# Side-chain replacements in a minibinder against a Mytilus SCP domain-containing protein

The target is an SCP domain-containing protein from Mytilus.

Target sequence: MSCFGCSPQYPSVKQFTSEGLILHNTIRRKHNVPPLKFAKDLVQHAQEWAEYLVKTNQDTPEVQHLRRKNIGQNITVKDSYENYAVDYSAEDIIKEWYSGVDIYQPYFGREPPPLEIIKGYGHFSQMVWKDTKEMGMGKAIGNDRTVIVASYRPAGNGLTKFTDNVKEPNDKVLIFKYFKM

Starting binder sequence: SDEEMDKLMEEILEKLRKYFGDDAEKVLKEMIKEVFSDGVGPAFEEVKVLMNLLAEEYIEKYKKKQ

Structure prediction before any mutation:
């Protein structure tokens, strides 16, 4: 039985996953919320889902699979052209997901309109969700696409719970200045 | 539950068929992509609210094109 996270085929995925957690926790510290920990089942969940979406060429998990309580997801599909896949670093993906903080600015301290979750800030707010405790992250690279999945428990982005779970960031985020996030 | 989610999706599909006809399933697929890719939690009530609001938005955009 192969060890989860020990696959020799994808050493860059193991590093990607570890860097993803570190970057989440750097951001979470700036947002005054506790750090996340890996959960082995969430790492496996995220990786298996990324691989499924590459294999099936689907853009999202099937609805019946998403009914599992307490697991939220950030999913990004990067289609590539010309018969090769493009790899992405953890910094690339975290910067993209975090960019929703700009849209979120007017909503710190209150409840945002629900549709804004899916129109811009949902990836960001899940990353910094105070009550989320655990995560896993995976990446799959196929011929025509790269899929990145993060899985979170408890799930964030619960309606009526944004005020208590999405905290305003500190004045400076040195890491963002350095990486131009 | 599985049954609640399936019923929700069918109810939304029926609304969409009224406006989009044969394209309704394609529209529903795009809506599912929008809702489930952006960190929405798996709780049925959040999905229900977002899917219904998004359907209204798609329908309103369709009506403006008419």

All structures and effects on binding described here come from computation, not from measurement.

1. The first variant carries V40->N, at a binder loop position where valine rests against target I117. The replacement is predicted to be deleterious, and the starting design remains the current lead. The variant cannot be placed reliably on the target, so its contacts are unknown. A polar amide is probably a poor substitute for valine beside an isoleucine.

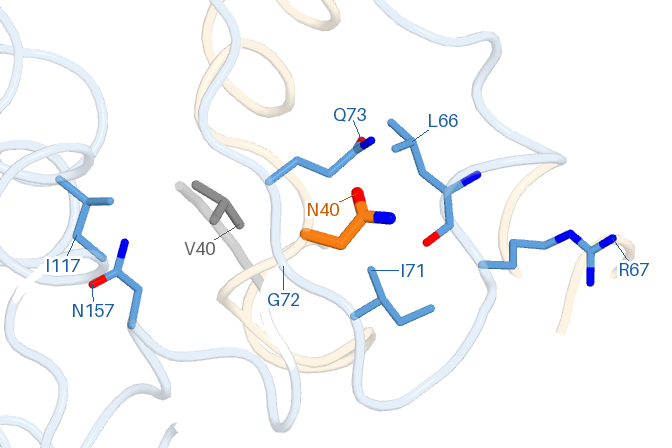
V40->N overlaid on the earlier pose near target Q73, I117 and N157, with the old side chain gray, the new one orange and target residues blue. Throughout, dashed lines are the polar contacts of just the one model drawn; the text counts only contacts that most of the models share.

2. G39->H + P42->E + L54->T alters the binder's loop and third helix. G39 forms a backbone hydrogen bond with target Q73, P42 has no consistent partner, and L54 touches target L115. Predicted affinity is much lower, and no dependable pose emerges. Histidine may crowd the backbone pairing, or threonine may cover L115 poorly, but the effects cannot be separated.

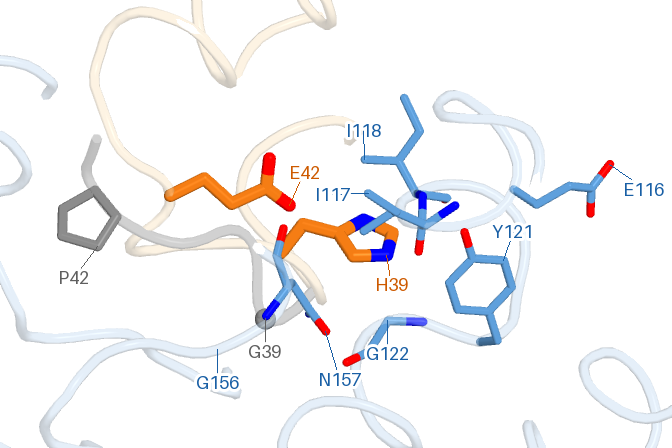
G39->H and P42->E overlaid on the earlier pose, with target I117, I118, G122 and N157.

3. V40->S puts a small hydroxyl side chain in place of the valine that meets target I117. The variant comes out behind in the prediction, with no well-defined binding mode. Since serine and asparagine both fall short, this position seems to need a nonpolar surface.

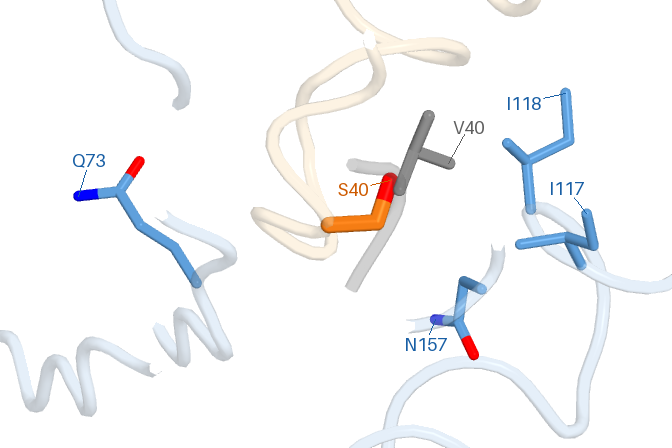
V40->S with target Q73, I117, I118 and N157.

4. In M9->L + V40->P + P42->E, only the valine has a steady target contact to begin with, again I117. The combination is expected to reduce affinity sharply, and its placement is uncertain. Proline is nonpolar but restricts the backbone and removes an amide hydrogen, which could distort the loop. P42->E, shared with variant 2, may also be responsible.

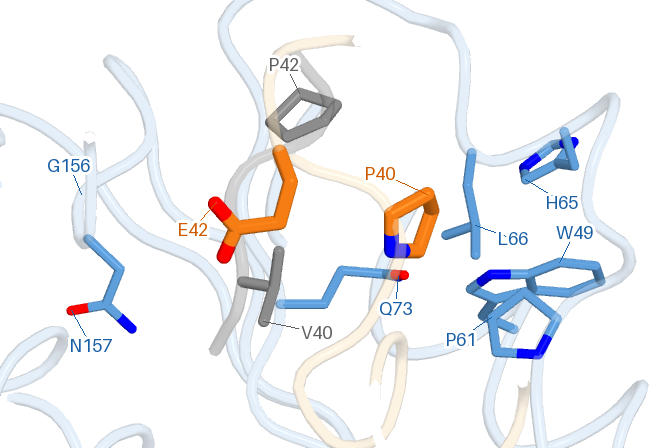
V40->P and P42->E overlaid on the earlier pose, with target P61, L66, Q73 and N157.

5. D2->G removes a carboxylate near the binder's amino terminus that forms a salt bridge with target R67. The variant is inferior by the score and yields no trustworthy pose. Loss of the charge pair is a plausible cause, as is added flexibility just before the first helix.

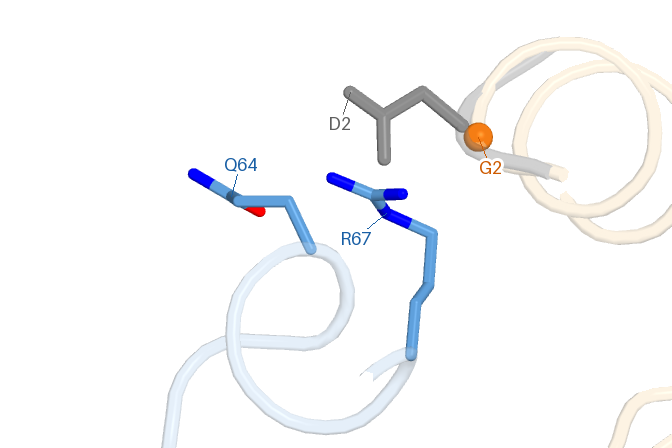
D2->G overlaid on the earlier pose, with target Q64 and R67.

6. D38->G strips the side chain from a binder loop residue that lies against target H123. The change is predicted to be neutral and is not kept. Glycine only grazes target G122 and H123, which suggests that the aspartate makes little net contribution.

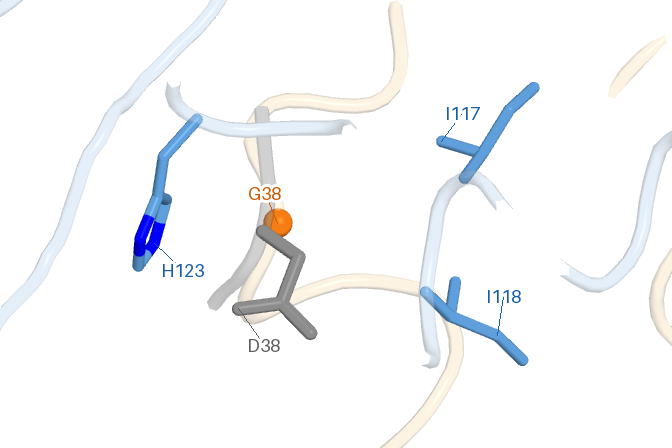
D38->G with target I117, I118 and H123.

7. D38->Y exchanges the same aspartate, beside target H123, for a large aromatic residue. Predicted affinity is about the same, so the current lead stands. Tyrosine contacts both I118 and H123 of the target. There appears to be room for a ring, but extra contact alone brings no evident advantage.

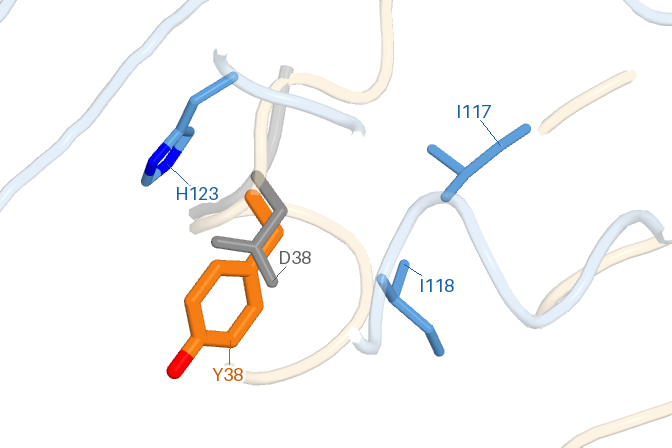
D38->Y with target I117, I118 and H123.

8. G41->N adds a side chain where the binder loop just brushes target A155. The variant comes out level in the prediction and is set aside. N41 lies against target Q73 and hydrogen-bonds to it, including backbone to backbone. Binder I32 also reaches target T60, and binder S37 bonds to the backbone of target D59. However, binder G39 loses its own pairing with Q73, so gains and losses may cancel.

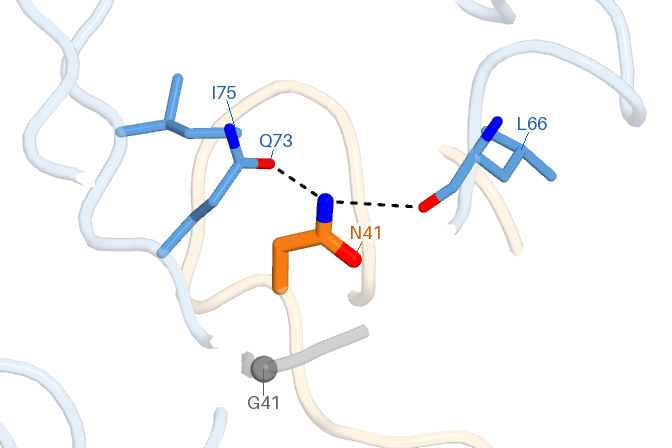
G41->N with target L66, Q73 and I75, the old binder overlaid on the new pose.

9. L50->Y enlarges a leucine in the binder's third helix that sits against target P114 and L115. The replacement is expected to reduce affinity, and the model finds no reliable arrangement for the complex. A rigid ring with a polar tip may be unable to fit the nonpolar patch that leucine covers.

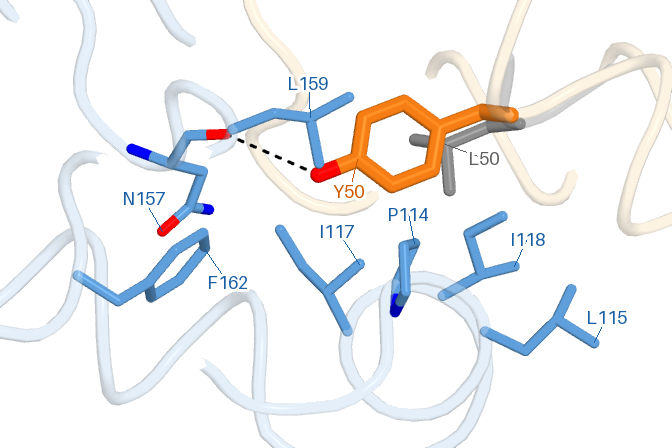
L50->Y with target P114, L115, I117, I118 and L159.

10. D2->E + L53->M + E57->D preserves each residue's chemical class. Binder D2 and E57 form salt bridges with target R67 and K119, respectively, while binder L53 contacts target P114 and L115. The variant falls far behind in the prediction, and its contacts cannot be assigned. No single replacement can be blamed, but side-chain length and shape seem to matter even when charge is conserved.

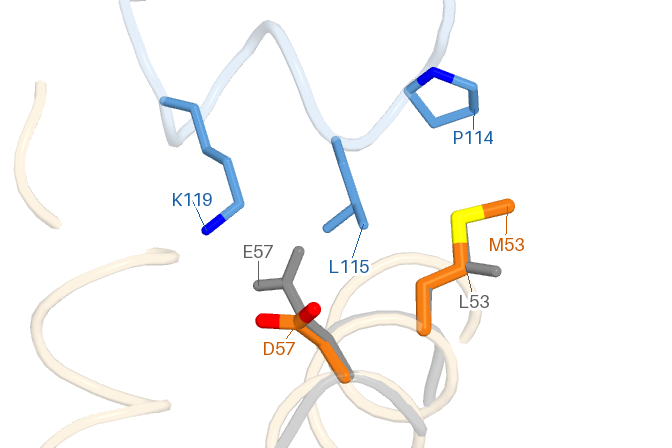
L53->M and E57->D overlaid on the earlier pose, with target P114, L115 and K119.

11. D38->S places a small, uncharged polar residue where aspartate meets target H123. It is predicted to be strongly beneficial, and this variant becomes the current lead. S38 touches target I117, and its backbone hydrogen-bonds to target N157. Binder I32, F36 and S37 gain contacts with target T60, P61 and I75, respectively. Charge removal alone is an unlikely explanation, because glycine and tyrosine also remove the charge. Serine, less flexible than one and smaller than the other, may let the whole segment settle against the target.

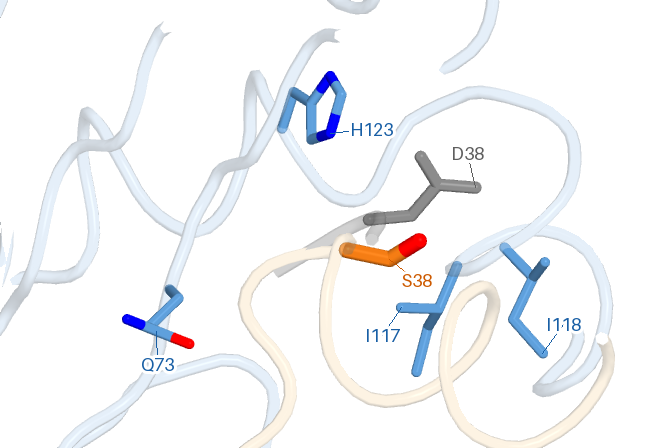
D38->S with target Q73, I117, I118 and H123.

12. With S38 in place, G41->Y replaces a glycine that lightly touches target I71, A155 and G156. Predicted affinity is essentially unchanged, and the variant is not adopted. The binder shifts, with Y41 lying against target L66, Q73 and I75 and pairing with the Q73 backbone. Among other gains, binder E34 forms a salt bridge with target K119, but binder S37 loses its packing and backbone bond with target I75. This looks like an even exchange of interactions.

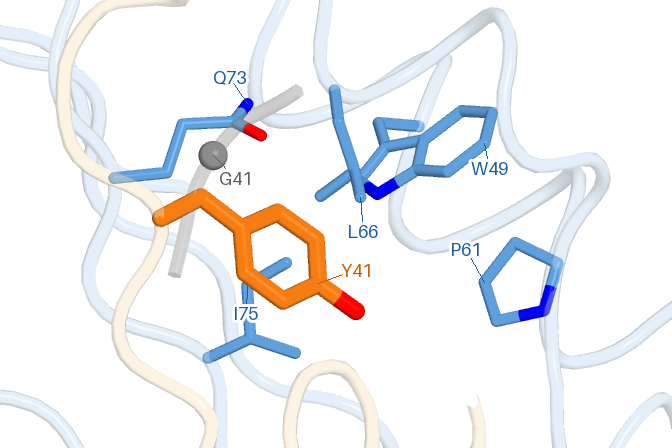
G41->Y with target L66, Q73 and I75, the old binder overlaid on the new pose.

13. L50->I moves the branch point of a side chain that now contacts target P114, I117 and I118. The variant is inferior to the current lead by the score. Isoleucine only skims these residues and target L115. Binder S38 trades target I117 for I118 and loses its bond to target N157, while binder S37 no longer packs against target I75. Taken with the tyrosine result, this suggests that the patch selects for leucine's shape as well as its hydrophobicity.

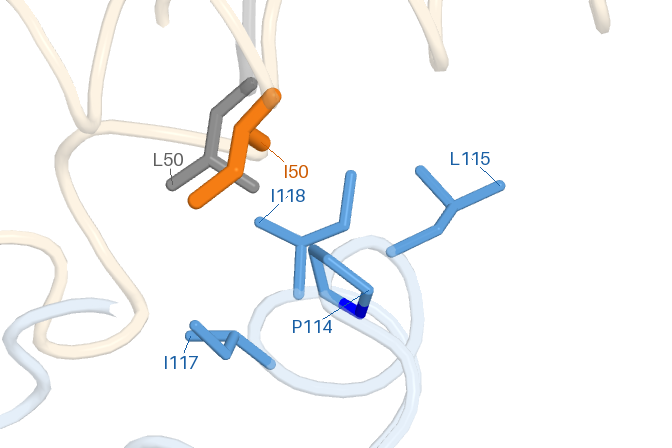
L50->I with target P114, L115, I117 and I118.

14. S37->G + G41->Y + P42->L changes the end of the binder's second helix and the following loop. S37 lies against target I75 and makes backbone hydrogen bonds to it and to target H123. G41 has only glancing contacts, and P42 rests on target L66 and R67. The combination is expected to enhance affinity and becomes the current lead. In a shifted pose, Y41 contacts target R67, I71, G72, Q73 and A155 and pairs with the Q73 backbone. G37 barely reaches target D59, and L42 grazes target I117 and I118. Binder F36 gains target T60 and Q64, while binder D2 loses its salt bridge. Because G41->Y alone is neutral, one or both accompanying replacements probably help the loop seat the ring.

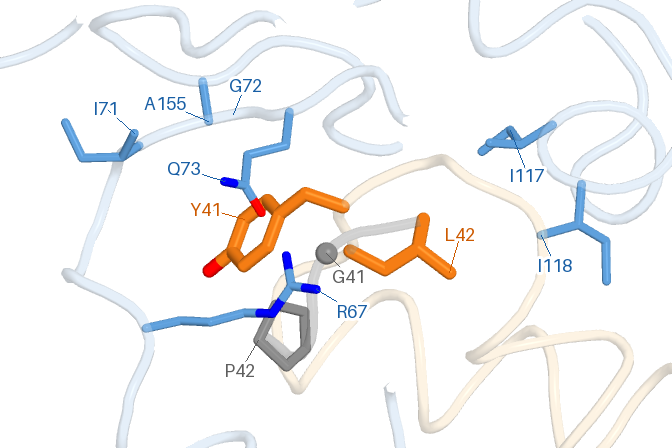
G41->Y and P42->L with target R67, I71, Q73, I117 and I118, the old binder overlaid on the new pose.

15. I12->V + E56->D + K61->E affects helical binder residues that have no persistent target contact in the current lead. The set is predicted to be neutral and is not carried forward. The new residues likewise lack steady partners, which probably explains the tolerance. Contacts appear between binder D2 and target H65 and between binder E57 and target L115, without apparent benefit.

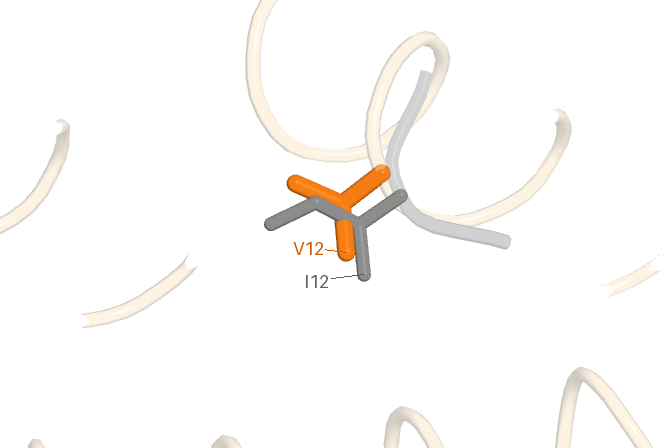
I12->V, with no target residue near enough to be drawn.

16. S38->Q lengthens the polar side chain that now lies against target I118. Predicted affinity is lower, so serine stays. Glutamine keeps that contact, and its backbone bonds to target H123, but binder I32, F36 and L50 lose their contacts with target P61, T60 and I118, respectively. The longer residue seems to disturb the fit that serine allows across the interface.

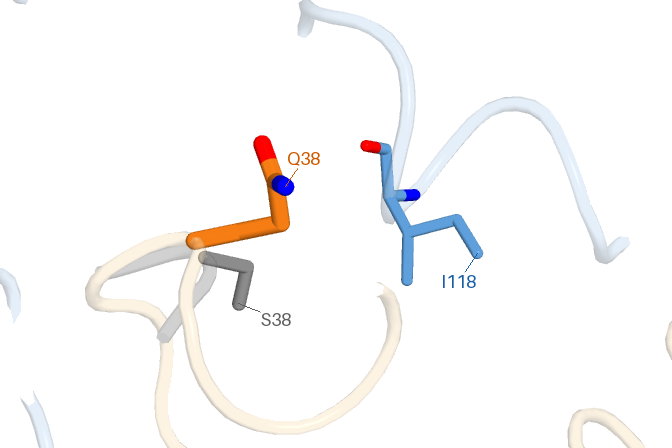
S38->Q with target I118.

17. Y41->E substitutes a carboxylate for the ring of a residue that contacts target R67, I71, G72, Q73 and A155. The replacement is predicted to be strongly deleterious, and tyrosine is retained. Glutamate preserves the backbone pairing and touches G72 and Q73, but it no longer packs against the others and forms no salt bridge with R67. Binder I32 and F36 also lose target P61 and T60, respectively. In this pose, the ring's broad surface probably supplies what backbone bonding alone cannot.

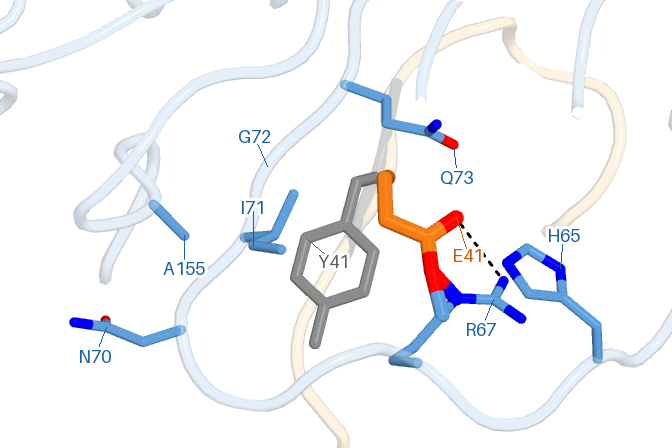
Y41->E with target R67, I71, G72, Q73 and A155.

The best design overall is variant 14, which carries S37->G + D38->S + G41->Y + P42->L relative to the start. It comes out far ahead of the starting design in the prediction, and its interface is modelled with confidence.

Final binder sequence: SDEEMDKLMEEILEKLRKYFGDDAEKVLKEMIKEVFGSGVYLAFEEVKVLMNLLAEEYIEKYKKKQ

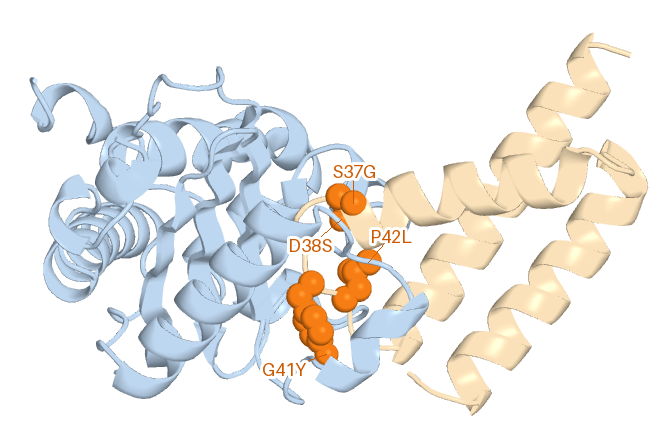
The final complex, with the target pale blue, the binder pale orange and the side chains that differ from the start as orange spheres.

The predictions favor a binder whose loop pairs with the target's strand, through backbone hydrogen bonds from binder G39 to target I75 and from binder Y41 to target Q73. Within that loop they favor a small serine at 38 and a nonpolar valine at 40, which ends up against target G122 and H123. Tyrosine at 41 is favored in the company of G37 and L42, whose separate contributions are unknown.

Nonpolar side chains flank the loop in the model. Binder M5, M9, I32 and F36 gather around target P61, while binder L50, L53 and L54 cover the patch formed by target P114, L115 and I118. Binder V49 and E46 meet target L159, with E46 bonding to its backbone, and binder E57 supplies a negative charge for target K119. Of these flanking positions, only 50 is varied alone, and there leucine is preferred.

The predictions argue against polar residues at binder position 40, tyrosine or isoleucine at 50, glutamine in place of S38 and glutamate in place of Y41. Glycine at position 2 is also disfavored, at least while D2 pairs with target R67. Conservative replacements at the interface are not automatically safe, and a new contact should be weighed against whatever the rest of the binder gives up to make it.